Engineer: The target is a SiaC family regulatory phosphoprotein domain-containing protein from Bacteroidota.

Target sequence: MENLYIAPTIRTPEIIFDYAKGELELIGRSIPEHAMQYYTPLFNWIDEYLTKPKANTTLNVKMEYFNTSSSKCVLEIIKKLKKLTENNHQLIVNWYYEEDDIDIKRTGEDFQVLTDFSFQFHGIDDLF

Starting nanobody, numbered sequentially along the chain: EVQLVESGGGLVQAGGSLRLSCVASGISIRKSRMAWYRQPPGNERDWVATISSDTTHYADSVKGRFTVSRDNAKNTLYLQMNSLEPEDTATYYCWDISRDIWGQGTLVTVSS

Here is the predicted structure of the unmutated complex.
């Protein structure tokens, strides 16, 4: 299975999905004009990954900002990956936020409730 | 004042090499996520390379020919360009991704 790399732009995050390591990472800002179109390749990659997942999967969410349509797409990513726990595979969701960014931390807390899955929260002074 | 200033562009023959510099002032780029983009004449900006503290990534069109690096002591980002082709002709920009700061660009012209 091939890795997925998408370079960052002014409006979209950097995407680093590594199959061999089972490590999936989203970094930066997400304010695309058409969020579903932007995120469709990520959904497709994840759907394929779920057919032959690694024993341990880590999702790192390092978002500086994301609009409402992007947040729904990120939530969908987490819901898709949660299926791993139904088939004797491990998932860790690491939610990163800058210590003074209360809005990003609150979003992660809301997503934890919405997905009914416990995240690992990492407050960092120099994330970006 | 925070600035990124590119230099090192110029006219070079196909097959030649250039090294671009991006000097940062007012900030440290030591751990910054940085990228090189280029704008060919009459076209939109295209991604060239990204460097973070741990990894580098390259566009397929430049992979194997271009190398991005960072000199923390000089607070400078570099783009080493080898085996240049006429299609590499563009204005090259450095970008501090997290701070959303762009340099003004340096023109590279590759003659056949």
């Amino acid at each position: 299975m091939e890795n997925l790399y998408i370079a960052p732009t002014i409006r979209t995050p950097e995407i680093i999905f590594d199959y061999a390591k089972g490590e999936l990472e989203l970094i930066g800002r997400s304010i695309p004009e058409h969020a579903m179109q932007y995120y469709t390749p990520l959904f497709n990659w994840i759907d394929e990954y779920l057919t032959k997942p690694k024993a341990n999967t880590t999702l790192n969410v390092k978002m500086e900002y994301f609009n409402t349509s992007s947040s729904k797409c990120v939530l969908e990513i987490i819901k898709k990956l949660k299926k791993l726990t139904e088939n004797n595979h491990q998932l860790i969701v690491n939610w990163y936020y800058e210590e003074d960014d209360i809005d990003i931390k609150r979003t992660g807390e809301d997503f934890q409730v919405l997905t009914d899955f416990s995240f690992q929260f990492h407050g960092i002074d120099d994330l970006f | 004042e925070v600035q990124l200033v590119e230099s090192g562009g110029g006219l070079v023959q196909a097959g030649g090499s250039l090294r671009l510099s991006c000097v940062a002032s007012g900030i440290s780029i030591r751990k910054s996520r940085m990228a090189w983009y280029r704008q060919p004449p009459g076209n939109e900006r295209d991604w060239v390379a990204t460097i973070s503290s741990d990894t580098t990534h390259y566009a397929d069109s430049v992979k194997g020919r271009f190398t991005v690096s960072r000199d923390n002591a000089k607070n400078t980002l570099y783009l080493q360009m080898n085996s240049l082709e006429p299609e590499d002709t563009a204005t090259y920009y450095c970008w501090d991704i997290s701070r959303d700061i762009w340099g003004q660009g340096t023109l590279v012209t590759v003659s056949s």

Analyst: All structures and binding effects here are computed, and only experiments could confirm them.

Engineer: What happens with glycine in place of Ser98, a CDR3 residue that rests against the target's Phe128?

Analyst: The design ranks higher and becomes the parent sequence. Gly98 only grazes the target's Arg29 and Glu64, so contacts don't explain the gain. Glycine may let the loop settle more comfortably.

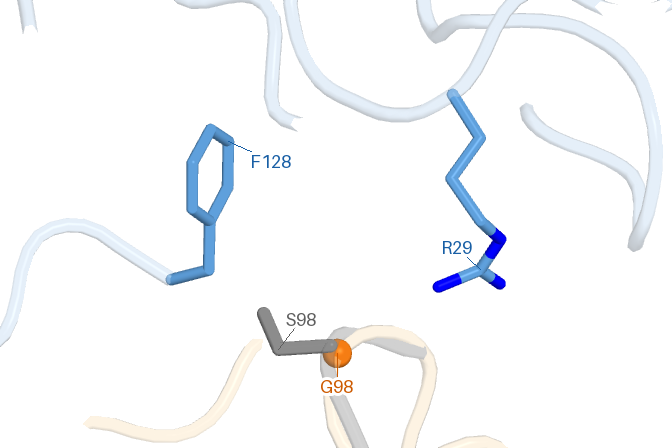
Glycine in place of Ser98 near target Arg29 and Phe128, with the old side chain gray, the new orange and target residues blue. The close-ups each come from a single predicted structure, whose polar contacts are dashed; the discussion ignores those that don't recur across predictions.

Engineer: Next door, Ile97 packs against the target's Pro8 and hydrogen-bonds through its backbone to Arg29. What about glutamate there?

Analyst: Computed binding goes down sharply, and no reliable pose emerges. A charged group is probably a poor partner for proline's nonpolar ring.

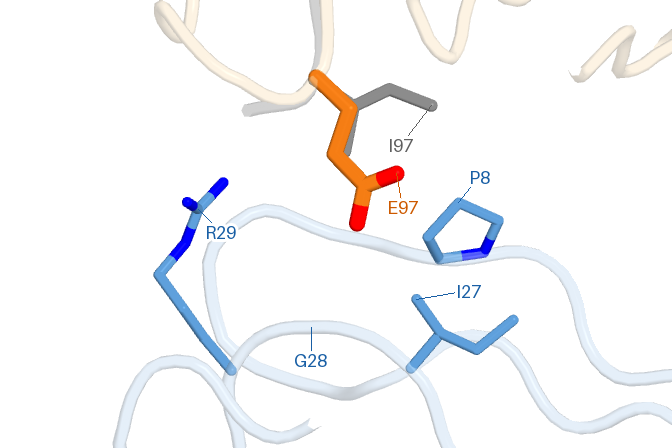
Glutamate in place of Ile97, with target Pro8 and Arg29.

Engineer: And leucine in place of Arg33? That CDR1 arginine forms a salt bridge with the target's Glu14 and lies against Ile27.

Analyst: By the model, it is far less likely to bind, with no trustworthy placement. Leucine is hydrophobic enough for Ile27 but cannot pair with Glu14, which may be the cost.

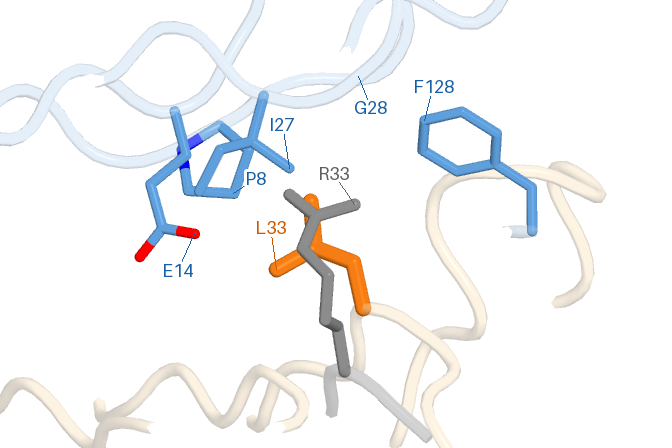
Leucine in place of Arg33, with target Glu14 and Ile27.

Engineer: Take alanine in place of Thr50, aspartate in place of Ile97 and serine in place of Gly98. Thr50, in CDR2, hydrogen-bonds to the target's Tyr5, Ile97 holds Pro8 and Arg29, and Gly98 makes glancing contact.

Analyst: That ranks far lower, and its pose is uncertain. Aspartate puts an acid at 97 again and serine undoes the earlier gain, but the three effects can't be separated.

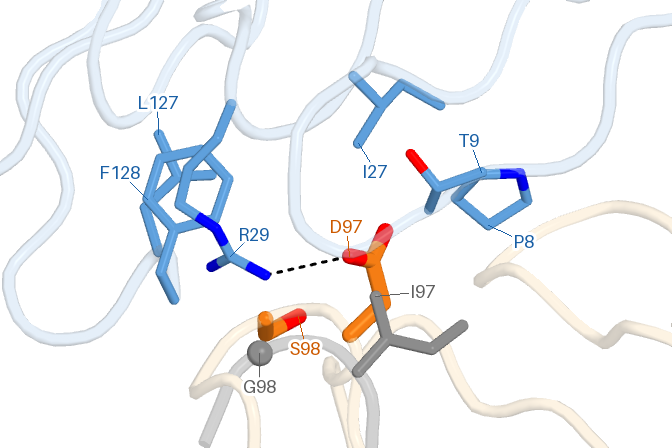
Aspartate in place of Ile97 and serine in place of Gly98, with target Pro8, Arg29 and Phe128.

Engineer: What about just valine in place of Thr50, the hydrogen-bond partner of the target's Tyr5?

Analyst: This swap is expected to enhance affinity, and it joins the parent sequence. Val50 gives up the hydrogen bond and packs against the target's Pro8. Valine has nearly threonine's shape, with a methyl for the hydroxyl, so this spot seems to prefer a nonpolar group.

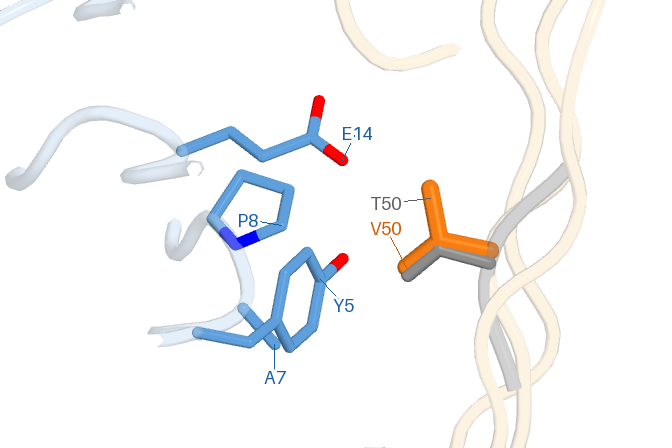
Valine in place of Thr50, with target Tyr5 and Pro8.

Engineer: Now leucine in place of both Val50 and Ile97, with isoleucine in place of Gly98. The first two touch the target's Pro8, Ile97 also bonds to Arg29, and Gly98 brushes Arg29, Glu64 and Phe128.

Analyst: Computed binding drops steeply, leaving no dependable pose. Added bulk and altered branching could spoil the fit, though no single swap can be blamed.

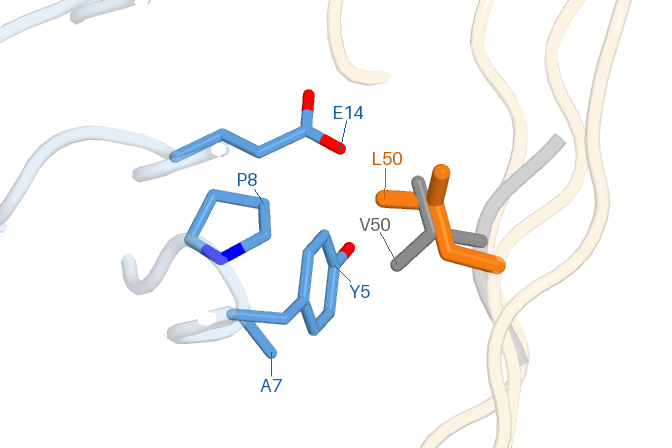
Leucine in place of Val50, with target Tyr5, Ala7 and Pro8.

Engineer: Suppose leucine in place of Val50 comes with alanine in place of Gly98 and tyrosine in place of Asp100. Val50 touches the target's Pro8, Gly98 touches little, and Asp100, in CDR3, leans on Arg29.

Analyst: The design ranks far lower. Leu50 reaches the target's Pro8 and Glu14, Ala98 meets Phe128, and Tyr100 lies against Arg29 and hydrogen-bonds to it. But Ile97 loses its backbone bond to Arg29, so the new contacts may come at the price of a displaced loop.

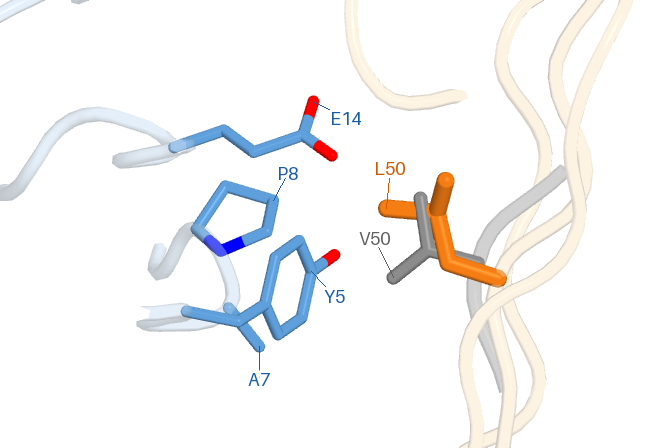
Leucine in place of Val50, with target Pro8 and Glu14.

Engineer: How about lysine in place of Arg33, phenylalanine in place of Trp95 and arginine in place of Asp100? On the target, Arg33 engages Glu14 and Ile27, CDR3's Trp95 covers Pro8, Thr9 and Ile10, and Asp100 touches Arg29.

Analyst: The model finds it much less likely to bind and can't place it confidently. Lysine's different geometry, the smaller ring or repulsion from the target's Arg29 could each contribute.

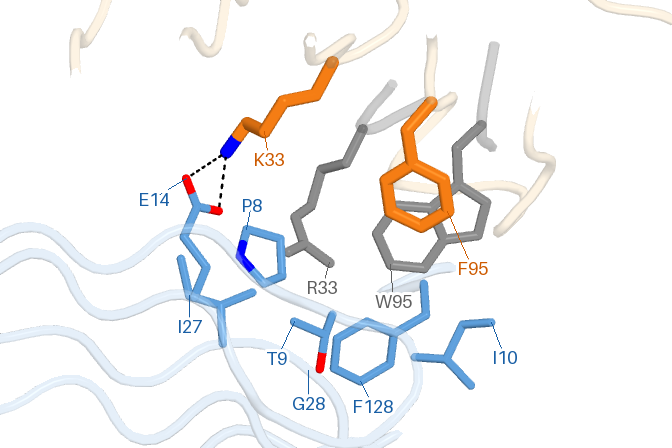
Lysine in place of Arg33 and phenylalanine in place of Trp95, with target Pro8, Thr9, Ile10 and Glu14.

Engineer: And tyrosine alone in place of Arg33, which contacts the target's Glu14 and Ile27?

Analyst: It is expected to reduce affinity greatly, again without a credible pose. Neither leucine nor tyrosine substitutes here, which suggests that arginine's charge and reach matter.

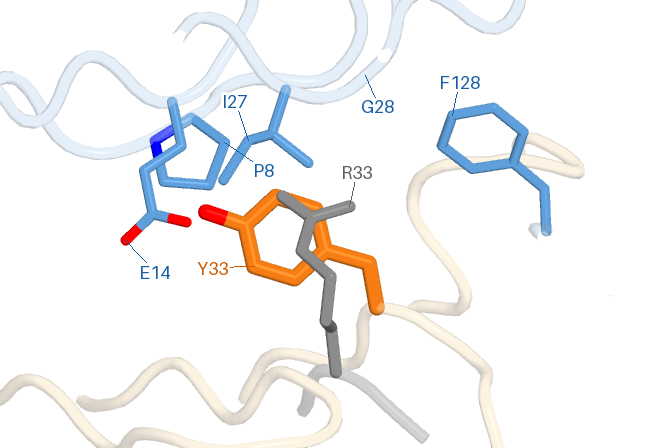
Tyrosine in place of Arg33, with target Glu14 and Ile27.

Engineer: Consider isoleucine in place of Val50, with phenylalanine in place of both Ile97 and Asp100. The old residues sit on the target's Pro8, Arg29 or both.

Analyst: Computed binding falls a long way, and the complex has no settled arrangement. All three side chains grow, so crowding is plausible, but I can't say where.

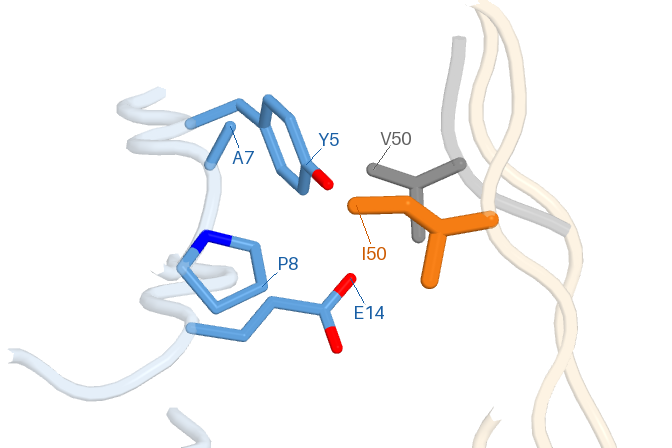
Isoleucine in place of Val50, with target Tyr5, Ala7 and Pro8.

Engineer: His57, in CDR2, packs against the target's Tyr5. What does valine do in its place?

Analyst: It ranks lower. Val57 still touches Tyr5, but a flat histidine ring probably matches that aromatic side chain better.

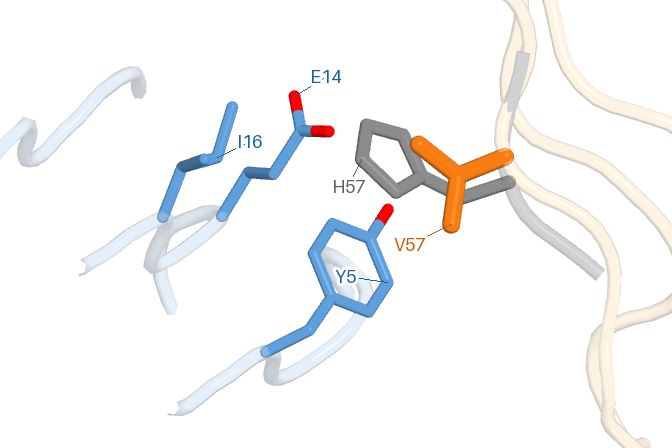
Valine in place of His57, with target Tyr5.

Engineer: What about valine in place of Ile97, which has the target's Pro8 against its side chain and Arg29 bonded to its backbone?

Analyst: Computed binding is about unchanged, so the parent sequence keeps isoleucine. Val97 preserves both contacts. Both residues branch at the beta carbon, and isoleucine's extra carbon seems dispensable.

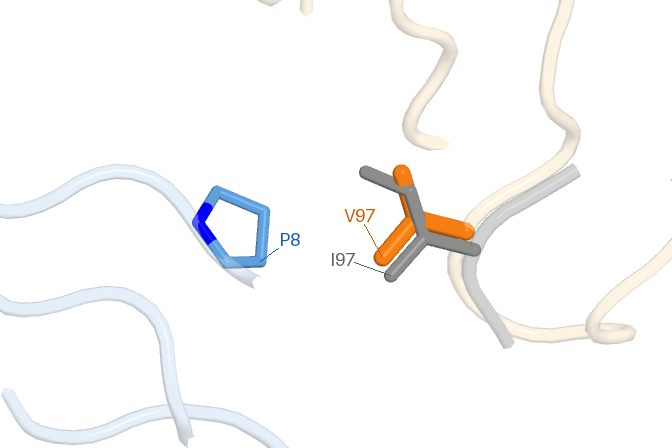
Valine in place of Ile97, with target Pro8.

Engineer: Take arginine in place of Lys31 in CDR1, arginine in place of Thr55 in CDR2, and glutamate in place of Gly98. The first two have no lasting target contact, and Gly98 skims the target's Arg29, Glu64 and Phe128.

Analyst: This design is more likely to bind, by the model, and all three swaps enter the parent sequence. Arg55 forms a salt bridge with the target's Glu14 and packs against Ile16. Glu98 makes a backbone hydrogen bond to Arg29 and rests on Phe128, while Arg31 finds no steady partner. The new contacts at 55 and 98 plausibly help, though neither is isolated.

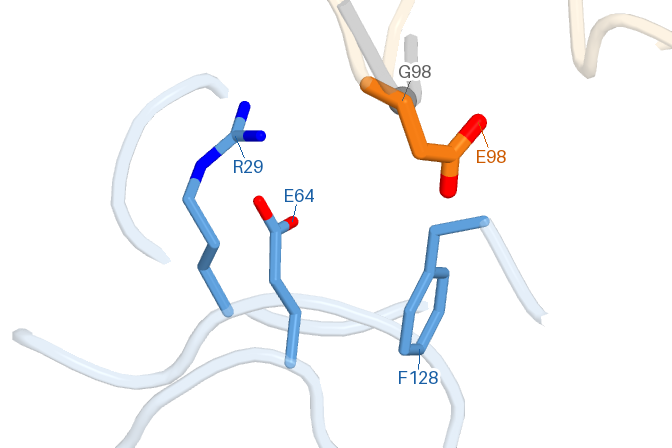
Glutamate in place of Gly98, with target Arg29, Glu64 and Phe128.

Engineer: What does phenylalanine in place of Trp95 do by itself? The tryptophan spans the target's Pro8, Thr9 and Ile10.

Analyst: Computed binding goes down heavily. Phe95 holds no steady contact, Val50 leaves the target's Pro8, and Arg55 leaves Glu14 and Ile16. Arg31 and Arg55 instead pair with the target's Asp126 and Glu25, respectively, and Asp100 meets Ile10. Tryptophan's broad ring appears to keep the whole interface in position.

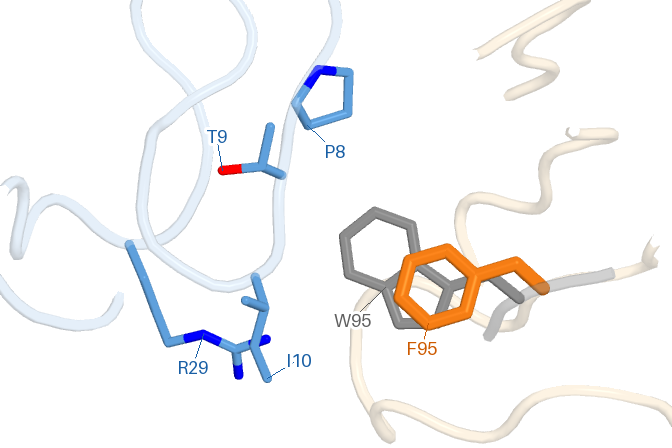
Phenylalanine in place of Trp95, with target Pro8, Thr9 and Ile10.

Engineer: And only leucine in place of Ile97, the residue contacting the target's Pro8 and Arg29?

Analyst: It ranks far lower. Leu97 keeps Pro8 but loses the backbone bond to Arg29, and Arg55 shifts from the target's Glu14 and Ile16 to Glu25. Since valine is tolerated, beta branching may be what holds this backbone in shape.

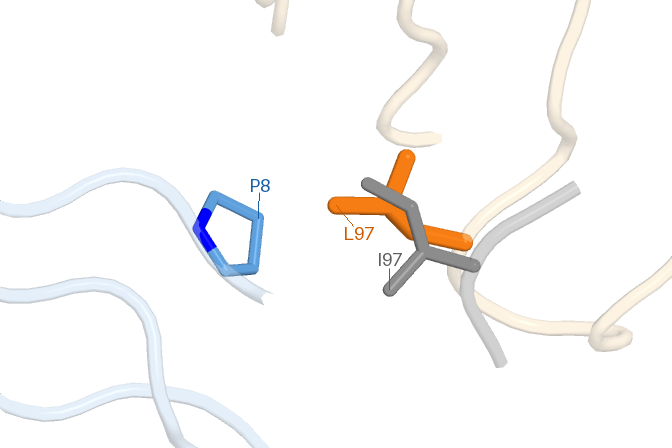
Leucine in place of Ile97, with target Pro8.

Engineer: Asp100 now only brushes the target's Ile10 and Arg29. What about valine in its place?

Analyst: The ranking hardly moves, and aspartate stays. Val100 packs against Ile10, but that contact apparently adds little overall.

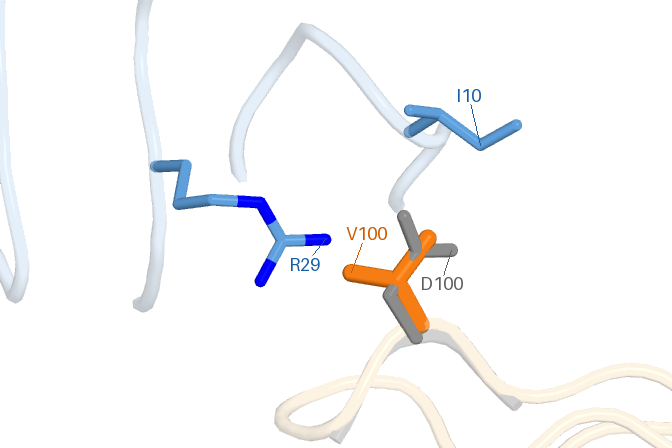
Valine in place of Asp100, with target Ile10 and Arg29.

Engineer: Within CDR2, take threonine in place of Val50, alanine in place of Ser52 and asparagine in place of His57. Val50 touches the target's Pro8, His57 touches Tyr5, and Ser52 has no regular partner.

Analyst: Together they are expected to reduce affinity. Thr50 trades Pro8 for the hydrogen bond to Tyr5, Asn57 stays against Tyr5, and Ala52 remains unengaged. That fits the earlier preferences for valine at 50 and histidine at 57, without showing each one's share.

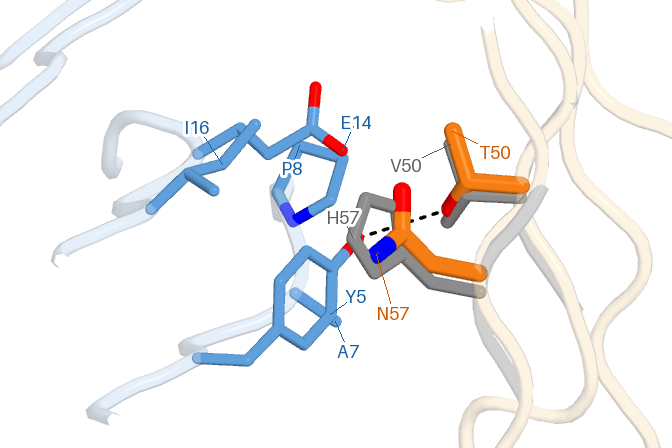
Threonine in place of Val50 and asparagine in place of His57, with target Tyr5 and Pro8.

Engineer: What about threonine in place of Val50, glutamate in place of Arg55 and serine in place of Asp100? On the target, Val50 meets Pro8, Arg55 engages Glu14 and Ile16, and Asp100 grazes Ile10 and Arg29.

Analyst: The model rates it far less likely to bind. Thr50 returns to the target's Tyr5, Glu55 merely skims Ile16, and Ser100 stays in light contact. The binder's Trp102 also loses its packing on Ile10. Replacing a salt bridge with an acid near Glu14 is a likely contributor.

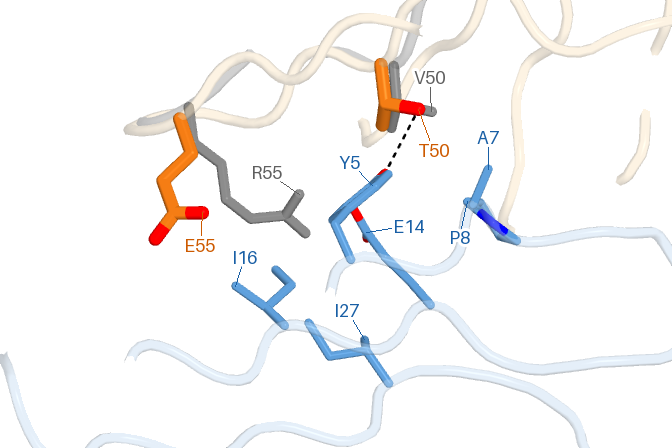
Threonine in place of Val50 and glutamate in place of Arg55, with target Tyr5, Pro8, Glu14 and Ile16.

Engineer: Which design comes out best overall?

Analyst: The one carrying Arg31, Val50, Arg55 and Glu98. It ranks far higher than the start, with a confidently predicted interface.

Its sequence is: EVQLVESGGGLVQAGGSLRLSCVASGISIRRSRMAWYRQPPGNERDWVAVISSDRTHYADSVKGRFTVSRDNAKNTLYLQMNSLEPEDTATYYCWDIERDIWGQGTLVTVSS

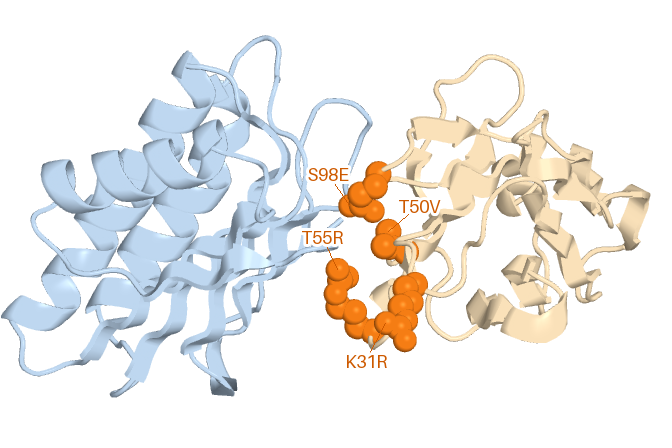
The final complex, with the target pale blue, the binder pale orange and side chains that differ from the start as orange spheres.

Engineer: So what does this target want from a binder?

Analyst: The predictions favor close nonpolar packing around the target's Pro8, from tryptophan at 95, valine at 50 and a beta-branched isoleucine or valine at 97. They favor arginine at 33, and probably 55, facing the target's Glu14, and histidine at 57 against Tyr5. Backbone bonds from 97 and 98 hold the target's Arg29, with Glu98 also resting on Phe128.

The binder's framework contributes in the best design too, though none of it is varied: Tyr37 bonds to the backbone of the target's Pro8, Trp47 packs against Tyr5 and Ala7, and Trp102 meets Ile10. Position 100 accepts aspartate or valine.

The predictions argue against replacing Arg33, shrinking Trp95, or putting an acid or leucine at 97. Larger residues at 50 and an acid at 55 also look unfavorable, though they appear only alongside other swaps.